Fitting a nanobody to an autoinducer 2-degrading protein

A phenylalanine sits in a loop of the autoinducer 2-degrading protein from Hyphomicrobiales, the only aromatic residue in the site explored here. A proline and an isoleucine from another loop lie nearby, and two helices supply the rest of the surface, a mix of greasy, polar and charged side chains.

The target sequence, which may be one domain of the protein: MFVQFVTINVKPGFADQFEKAFRINFEGTRKEPGNLRFDVLRSQDEPNRYTIYEVFRDEDAFQAHKQSEHYAECVRLIDPIIVLPRPKQYFDAVMIDLAGTEN

The starting binder, a 117-residue nanobody: EVQLVESGGGLVQTGGSLRLSCTASGSISSFFMIGWYRQVPGTQYELVAGIFGDGLIVYEDSVKGRFTISRDNAKNTLYLQMNSLKPEDTGMYYCAGIAEGATSLSWGQGTQVTVSS

The predicted pose of the binder on its target:
Amino acid sequence: MFVQFVTINVKPGFADQFEKAFRINFEGTRKEPGNLRFDVLRSQDEPNRYTIYEVFRDEDAFQAHKQSEHYAECVRLIDPIIVLPRPKQYFDAVMIDLAGTEN
Amino acid sequence: EVQLVESGGGLVQTGGSLRLSCTASGSISSFFMIGWYRQVPGTQYELVAGIFGDGLIVYEDSVKGRFTISRDNAKNTLYLQMNSLKPEDTGMYYCAGIAEGATSLSWGQGTQVTVSS
């Protein structure tokens, strides 16, 4: 499995625009045969900070995700309203509950 | 599907001005976001300026204070006033927008802007 957490900081006032734009990537990613989990979380302490929890079958599936049109469209919409960098953390899967996910 | 048609590109000297126009075949007030993207060949599209449906405006840092985006909802027309143009502003400029609930941007054909030194 390929497991990643991505932190995205959204410019103040643009959280609603970010969530609407990111829904394009969310809905497209759920249809990818190699995606096992794609969760969008908002920090309770820092309401403009989001964490994306991603699980793919392998790194090739993750690379296919980055080449998708829904990924590219999302980037075109969010790049002007986010604050760089986007920190990434990678993990080994020890125990992942996939109940209720349909990929 | 809404059609977008750009006009107003051309050749201009450094320090000059151009006004780009984009006419939509439908209501531009229904877009979640509509804006101007530019591309240098072989690169990704970069948003230059955009208007969200709630009226929030965003500019790329390098054009702030020089470019002004505006819209006329009655004419279904989006504008980009470009002042104090620099050679690095050279590129193909596209009107693009995404309607509420859509999954991809609609793109115009592009209009070339060339800024000579």

Every structure and every effect on binding here is a computed estimate, and none was measured. Residues are numbered sequentially along each chain, not by an antibody scheme.

In the starting model, the nanobody's CDR2 covered the target's loops, with F52 and L56 against that phenylalanine, F14, and V58 against P80. F32 in CDR1 lay on the helix bearing the target's Q17 and K20, and those two also made polar contacts with the binder's D54 and E100, respectively. CDR3 and the framework residues Y37 and W107 met the other helix, at the target's E73, R76 and L77. Each design below was made from, and compared with, the best one so far, which I call the reference.

The first design carried M33F in CDR1, and its predicted strength of binding shrank sharply. The binder's methionine had only grazed the target's L77, and with phenylalanine there the complex had no reliable pose. A rigid ring may have been hard to accommodate in these surroundings, but that faint contact explains little. The starting binder remained the reference.

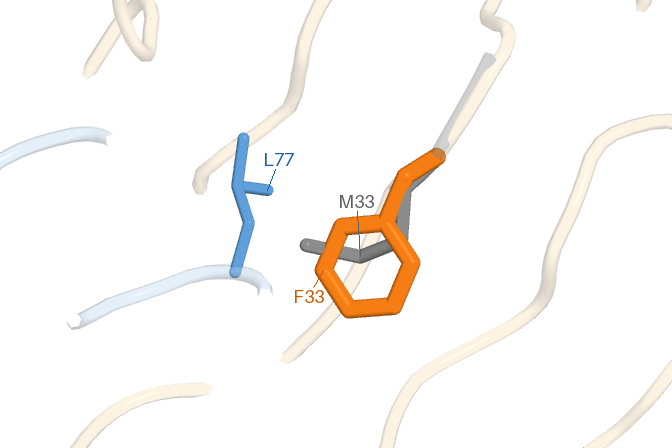
M33F laid onto the reference pose beside the target's L77, with the old side chain gray, the new one orange and target residues blue. Only one of the repeated predictions is pictured each time, with dashes for its possible hydrogen bonds; only those that persist from model to model count as bonds in the text.

With S104R in CDR3, the binder outperformed the reference in modelled binding. Serine had rested against the target's E73, whereas the longer arginine reached E69. A positive side chain plausibly suits a stretch of helix carrying two glutamates, although the contact at this stage was packing rather than a salt bridge. This design became the reference.

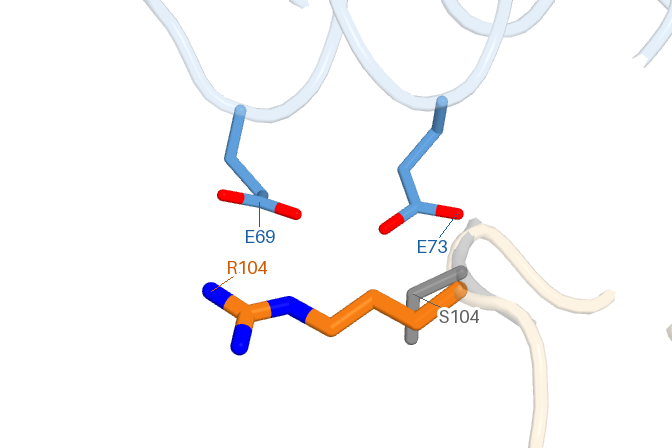
S104R with the target's E69 and E73.

The call for L56S in CDR2 was that predicted binding went up. Leucine had leaned on the target's F14, and serine instead made a hydrogen bond to Q17. The position lies between a ring and an amide, and a small hydroxyl that could pair with the amide apparently served better than a greasy contact. L56S joined S104R in the reference.

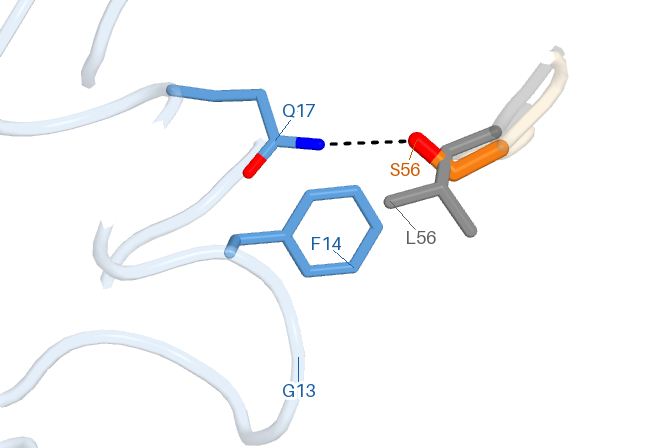
L56S with the target's G13, F14 and Q17.

For the T103I variant, the computed strength of binding held about steady. Threonine and isoleucine alike only brushed the target's I24 and E73. This CDR3 position seemed too peripheral for a more hydrophobic side chain to matter, and the edit was not kept.

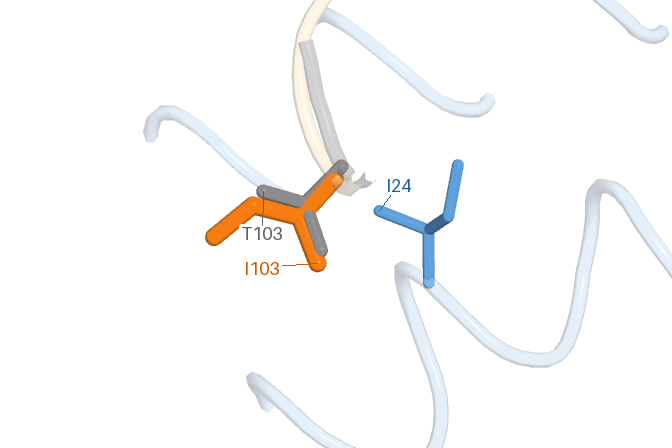
T103I near the target's I24.

Carrying F32L, T103Y and L105G, the next design fell far short of the reference in predicted binding. The binder's F32 had covered the target's Q17, K20 and A21, while L105 in CDR3 had packed on R76 and hydrogen-bonded to E73 through its backbone. No dependable pose emerged. Leucine offers less flat surface than a ring, glycine loosens a loop, and tyrosine added bulk at the rim, so any of the three could have contributed.

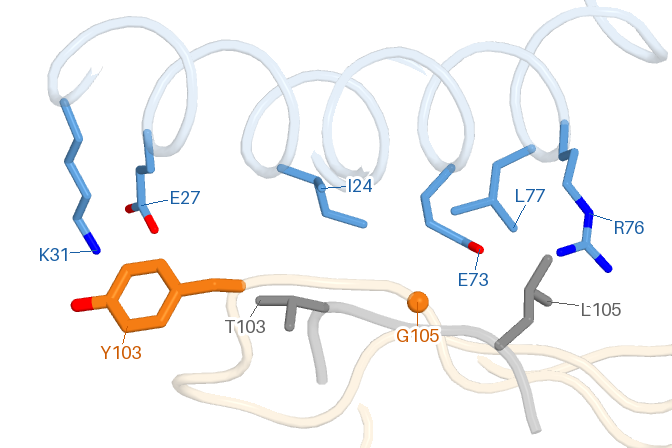
T103Y and L105G with target residues including I24, E73, R76 and L77.

The prediction for F32S alone was a steep drop in binding. Serine cannot span the target's A21 and the carbon chains of Q17 and K20 as the ring had, and the binder was no longer placed with any certainty. With the edit isolated, it was reasonable to infer that F32 was an anchor.

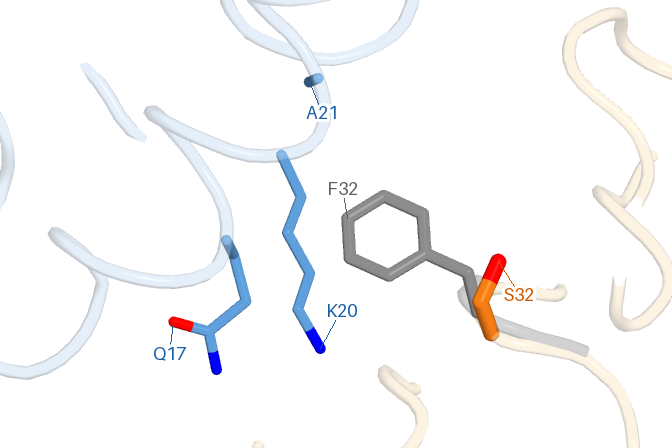
F32S overlaid on the reference pose with the target's Q17, K20 and A21.

For the design combining F32S, M33F and S56L, expected binding weakened greatly. It gave up the anchoring ring, replaced a methionine that now rested on the target's L77, and removed the hydroxyl that bonded to Q17. The pose became uncertain. F32S had done as much by itself, so this said little about the other two edits.

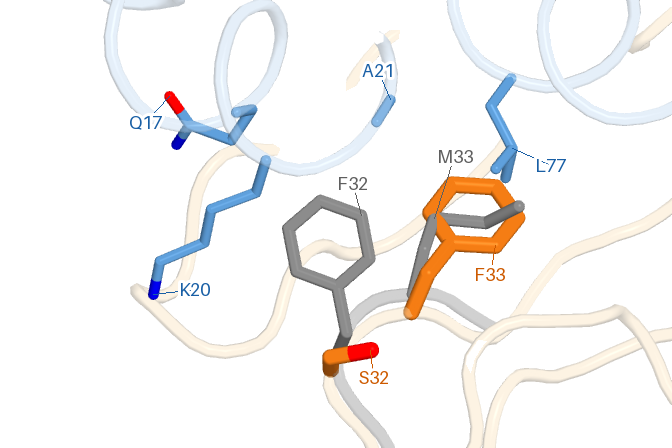
F32S and M33F on the reference pose with the target's Q17, K20, A21 and L77.

The binder with L105V trailed the reference badly in modelled binding. Leucine had held the target's R76 with its side chain and E73 with its backbone, and valine yielded no trustworthy pose. Valine is also hydrophobic, but it is shorter and branches right beside the backbone. It may have failed to reach the helix, or disturbed the local shape of CDR3.

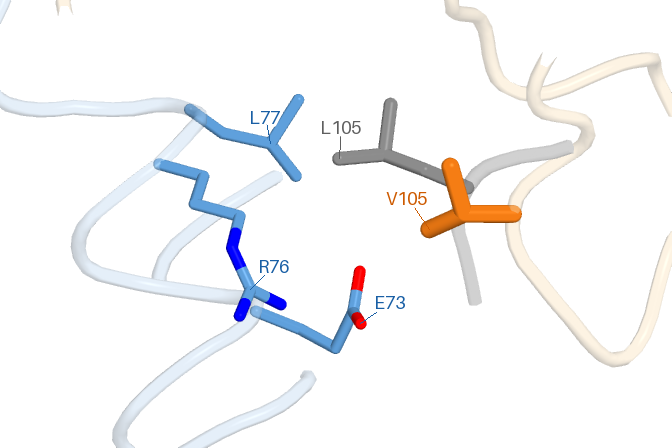
L105V overlaid on the reference pose with the target's E73, R76 and L77.

For E100K in CDR3, the call was that predicted binding went far down. The glutamate had formed a salt bridge with the target's K20, and the variant had no settled pose. The likely reason is that reversing the charge turned an attraction into a repulsion between two lysines.

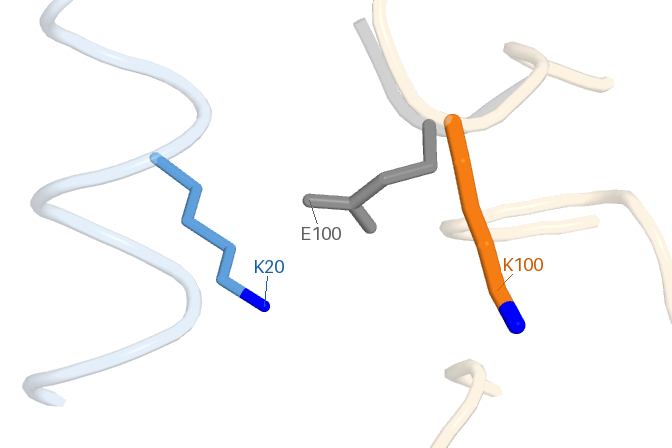
E100K laid onto the reference pose with the target's K20.

With F32I, F52N and L105N together, the computed strength of binding fell a long way. The binder's F52 had bridged the target's F14, Q17 and I81, so this design altered three packing residues, one in each CDR. No clear pose survived. Two rings were gone and two hydrophobic positions had turned polar, but the loss could not be divided among the edits.

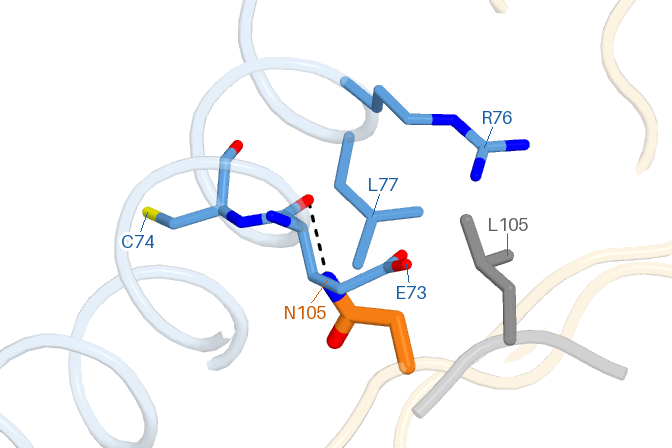
L105N with the target's E73, C74, R76 and L77.

The design carrying V58Q in CDR2 was predicted to bind much less well than the reference. Valine had nestled against the target's F14, P80 and I81, and with glutamine the binder found no convincing placement. Those three side chains offer an amide no hydrogen-bonding partner, which probably made a longer, polar residue a poor fit.

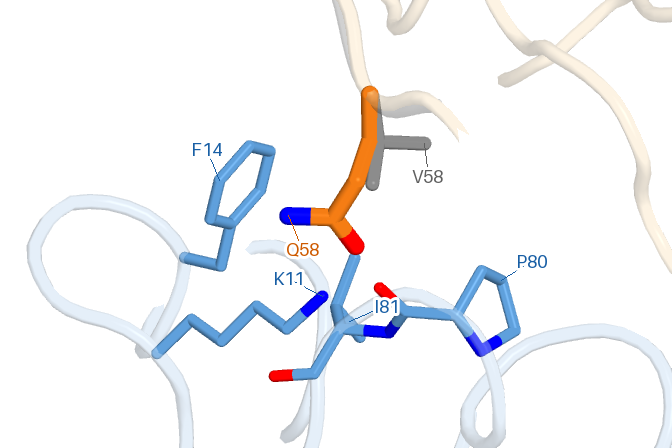
V58Q on the reference pose with the target's K11, F14, P80 and I81.

The computed verdict on A102V in CDR3 was far weaker binding. Alanine had made only glancing contact with the target's I24, yet this modest edit left the pose unresolved. The contacts do not explain the result.

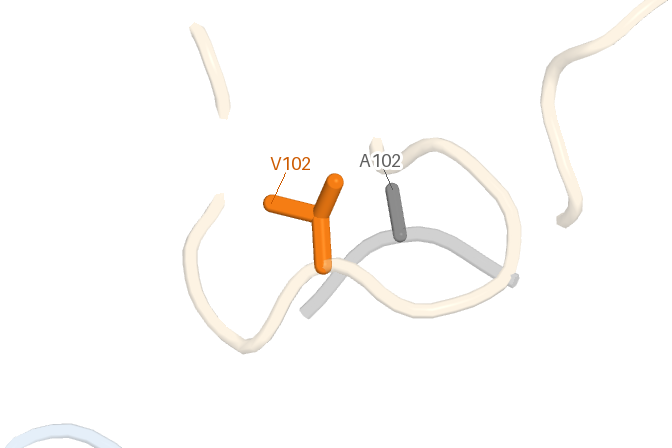
A102V, with no target residue close enough to be drawn.

For the variant with F52T, E100D and R104Y, predicted binding declined steeply. Threonine removed the ring that lay on the target's F14, Q17 and I81. Aspartate kept the charge facing K20 but shortened its reach, and tyrosine removed a positive charge that sat loosely near E69 and E73. With no reliable pose and no test of these edits singly, the cause stayed open.

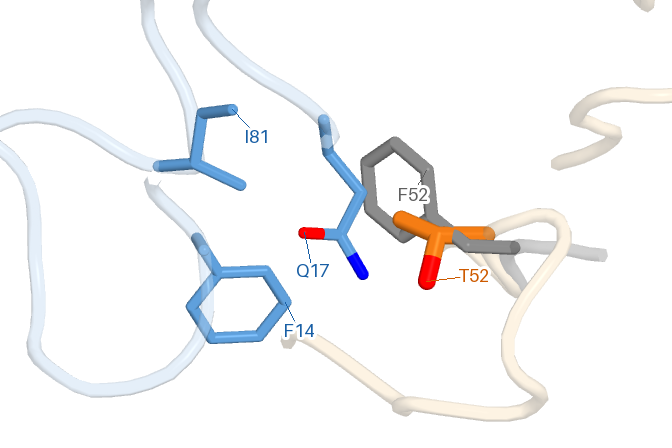
F52T overlaid on the reference pose with the target's F14, Q17 and I81.

Bearing F32Y, F52Y and L105F, the binder greatly underperformed the reference in the prediction. The two tyrosines kept their rings but added hydroxyls, one by the target's Q17, K20 and A21 and the other by F14, Q17 and I81. Phenylalanine enlarged the side chain facing R76. The pose was again in doubt. Burying a hydroxyl without a partner is costly, which is one possible reason, though none of the edits was isolated.

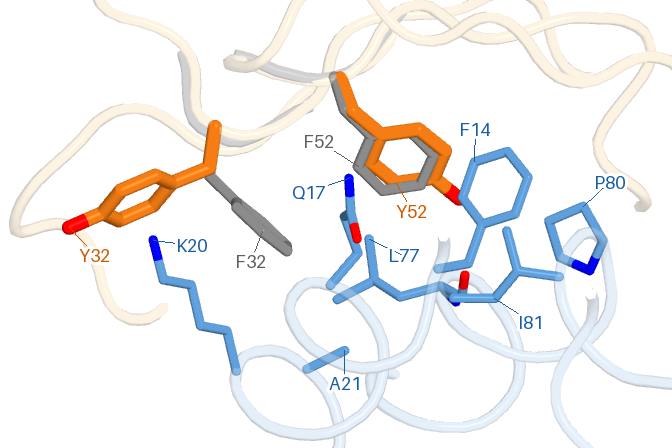
F52Y and F32Y on the reference pose with target residues including F14, Q17, K20, A21 and I81.

The call for D54E, Y59F and A102Y was that modelled binding went down. Glutamate preserved the aspartate's hydrogen bond to the target's Q17, position 59 had no steady contact either way, and tyrosine skimmed I24 as alanine had. These unchanged contacts do not account for the decline. Since the pose survived a tyrosine at 102, size alone was unlikely to explain the earlier valine result.

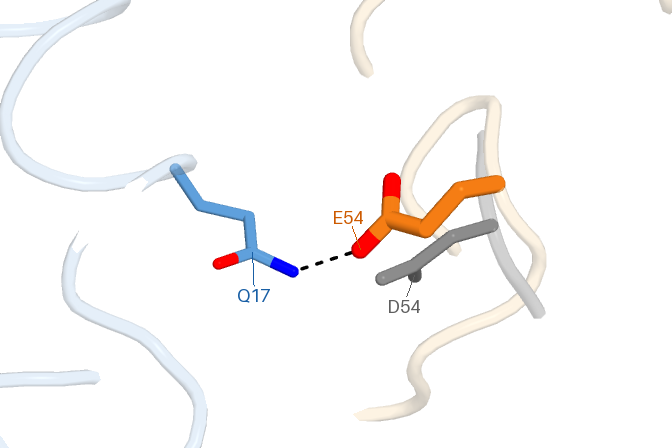
D54E with the target's Q17.

For the design with M33F, A99L and L105F, the predicted strength of binding grew. F105 kept the backbone hydrogen bond to the target's E73 and spread its packing over E73, R76 and L77, where leucine had packed on R76 alone. F33 lay on L77 as methionine had, the binder's F32 now reached L77 too, and L99 in CDR3 made no steady target contact. In exchange, the binder's Y37 lost its hydrogen bond to the backbone of R76, and V58 lost touch with I81.

The cluster of rings around L77 may have outweighed those losses, but no single edit can take the credit. M33F had been very costly alone in the starting binder, and L105F had been part of a design with much weaker predicted binding, so context evidently mattered. All three edits entered the reference.

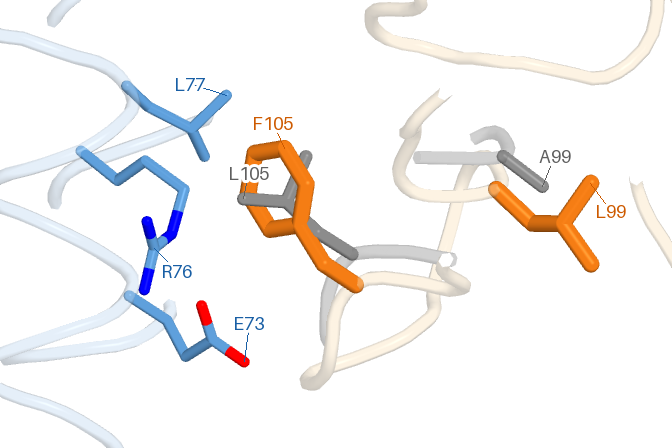
L105F and A99L with the target's E73, R76 and L77.

With S56D, V58W and A102V, the binder lagged far behind this new reference in expected binding. S56 had been both touching the target's F14 and bonding to Q17, and aspartate brought a charge to that spot. Tryptophan put a bulky ring where valine had fitted against F14 and P80. No credible pose remained, but A102V had already had that effect alone, so the CDR2 edits could not be judged separately.

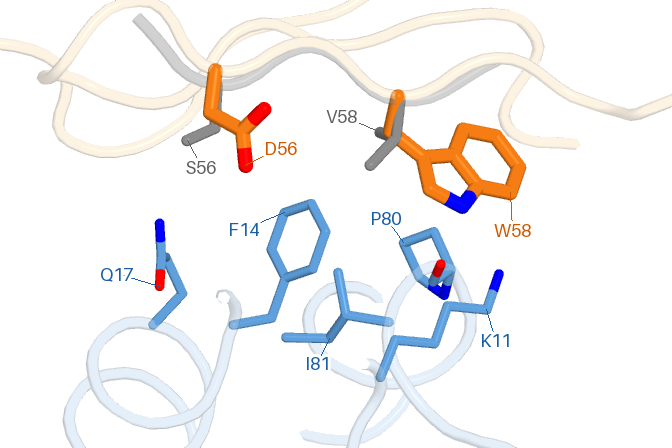
V58W and S56D overlaid on the reference pose with the target's K11, F14, Q17, P80 and I81.

The best design overall therefore carried M33F, L56S, A99L, S104R and L105F. It was predicted to bind far better than the starting nanobody, with a confidently modelled interface in which the binder's R104 formed a salt bridge to the target's E69.

Its sequence: EVQLVESGGGLVQTGGSLRLSCTASGSISSFFFIGWYRQVPGTQYELVAGIFGDGSIVYEDSVKGRFTISRDNAKNTLYLQMNSLKPEDTGMYYCAGILEGATRFSWGQGTQVTVSS

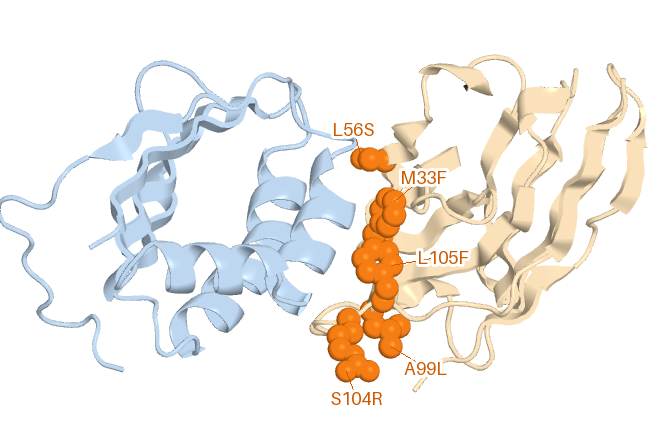
The whole final complex, with the target pale blue, the binder pale orange and the side chains that differ from the start as orange spheres.

For this target, the predictions favor a hydrophobic center with matched polar groups around it. The binder's F32 covers the target's Q17, K20 and A21, and joins F33, I98 and F105 around L77, while Y37 and W107 flank R76. At the target's loop patch of F14, P80 and I81, the favored arrangement is phenylalanine at binder position 52 and compact valine at 58, supported by L47, though 52 was only ever changed alongside other positions. The polar partners are D54 and a small hydroxyl at 56 for the target's Q17, glutamate at 100 for K20, and arginine at 104 for E69.

The predictions argue against a small polar residue at binder position 32, glutamine at 58, a positive charge at 100, and valine at 102 or 105. Position 103 tolerated isoleucine without benefit. Phenylalanine at 33 was favored only in company with L99 and F105, on a binder already carrying S56 and R104, so those residues are best carried as a set.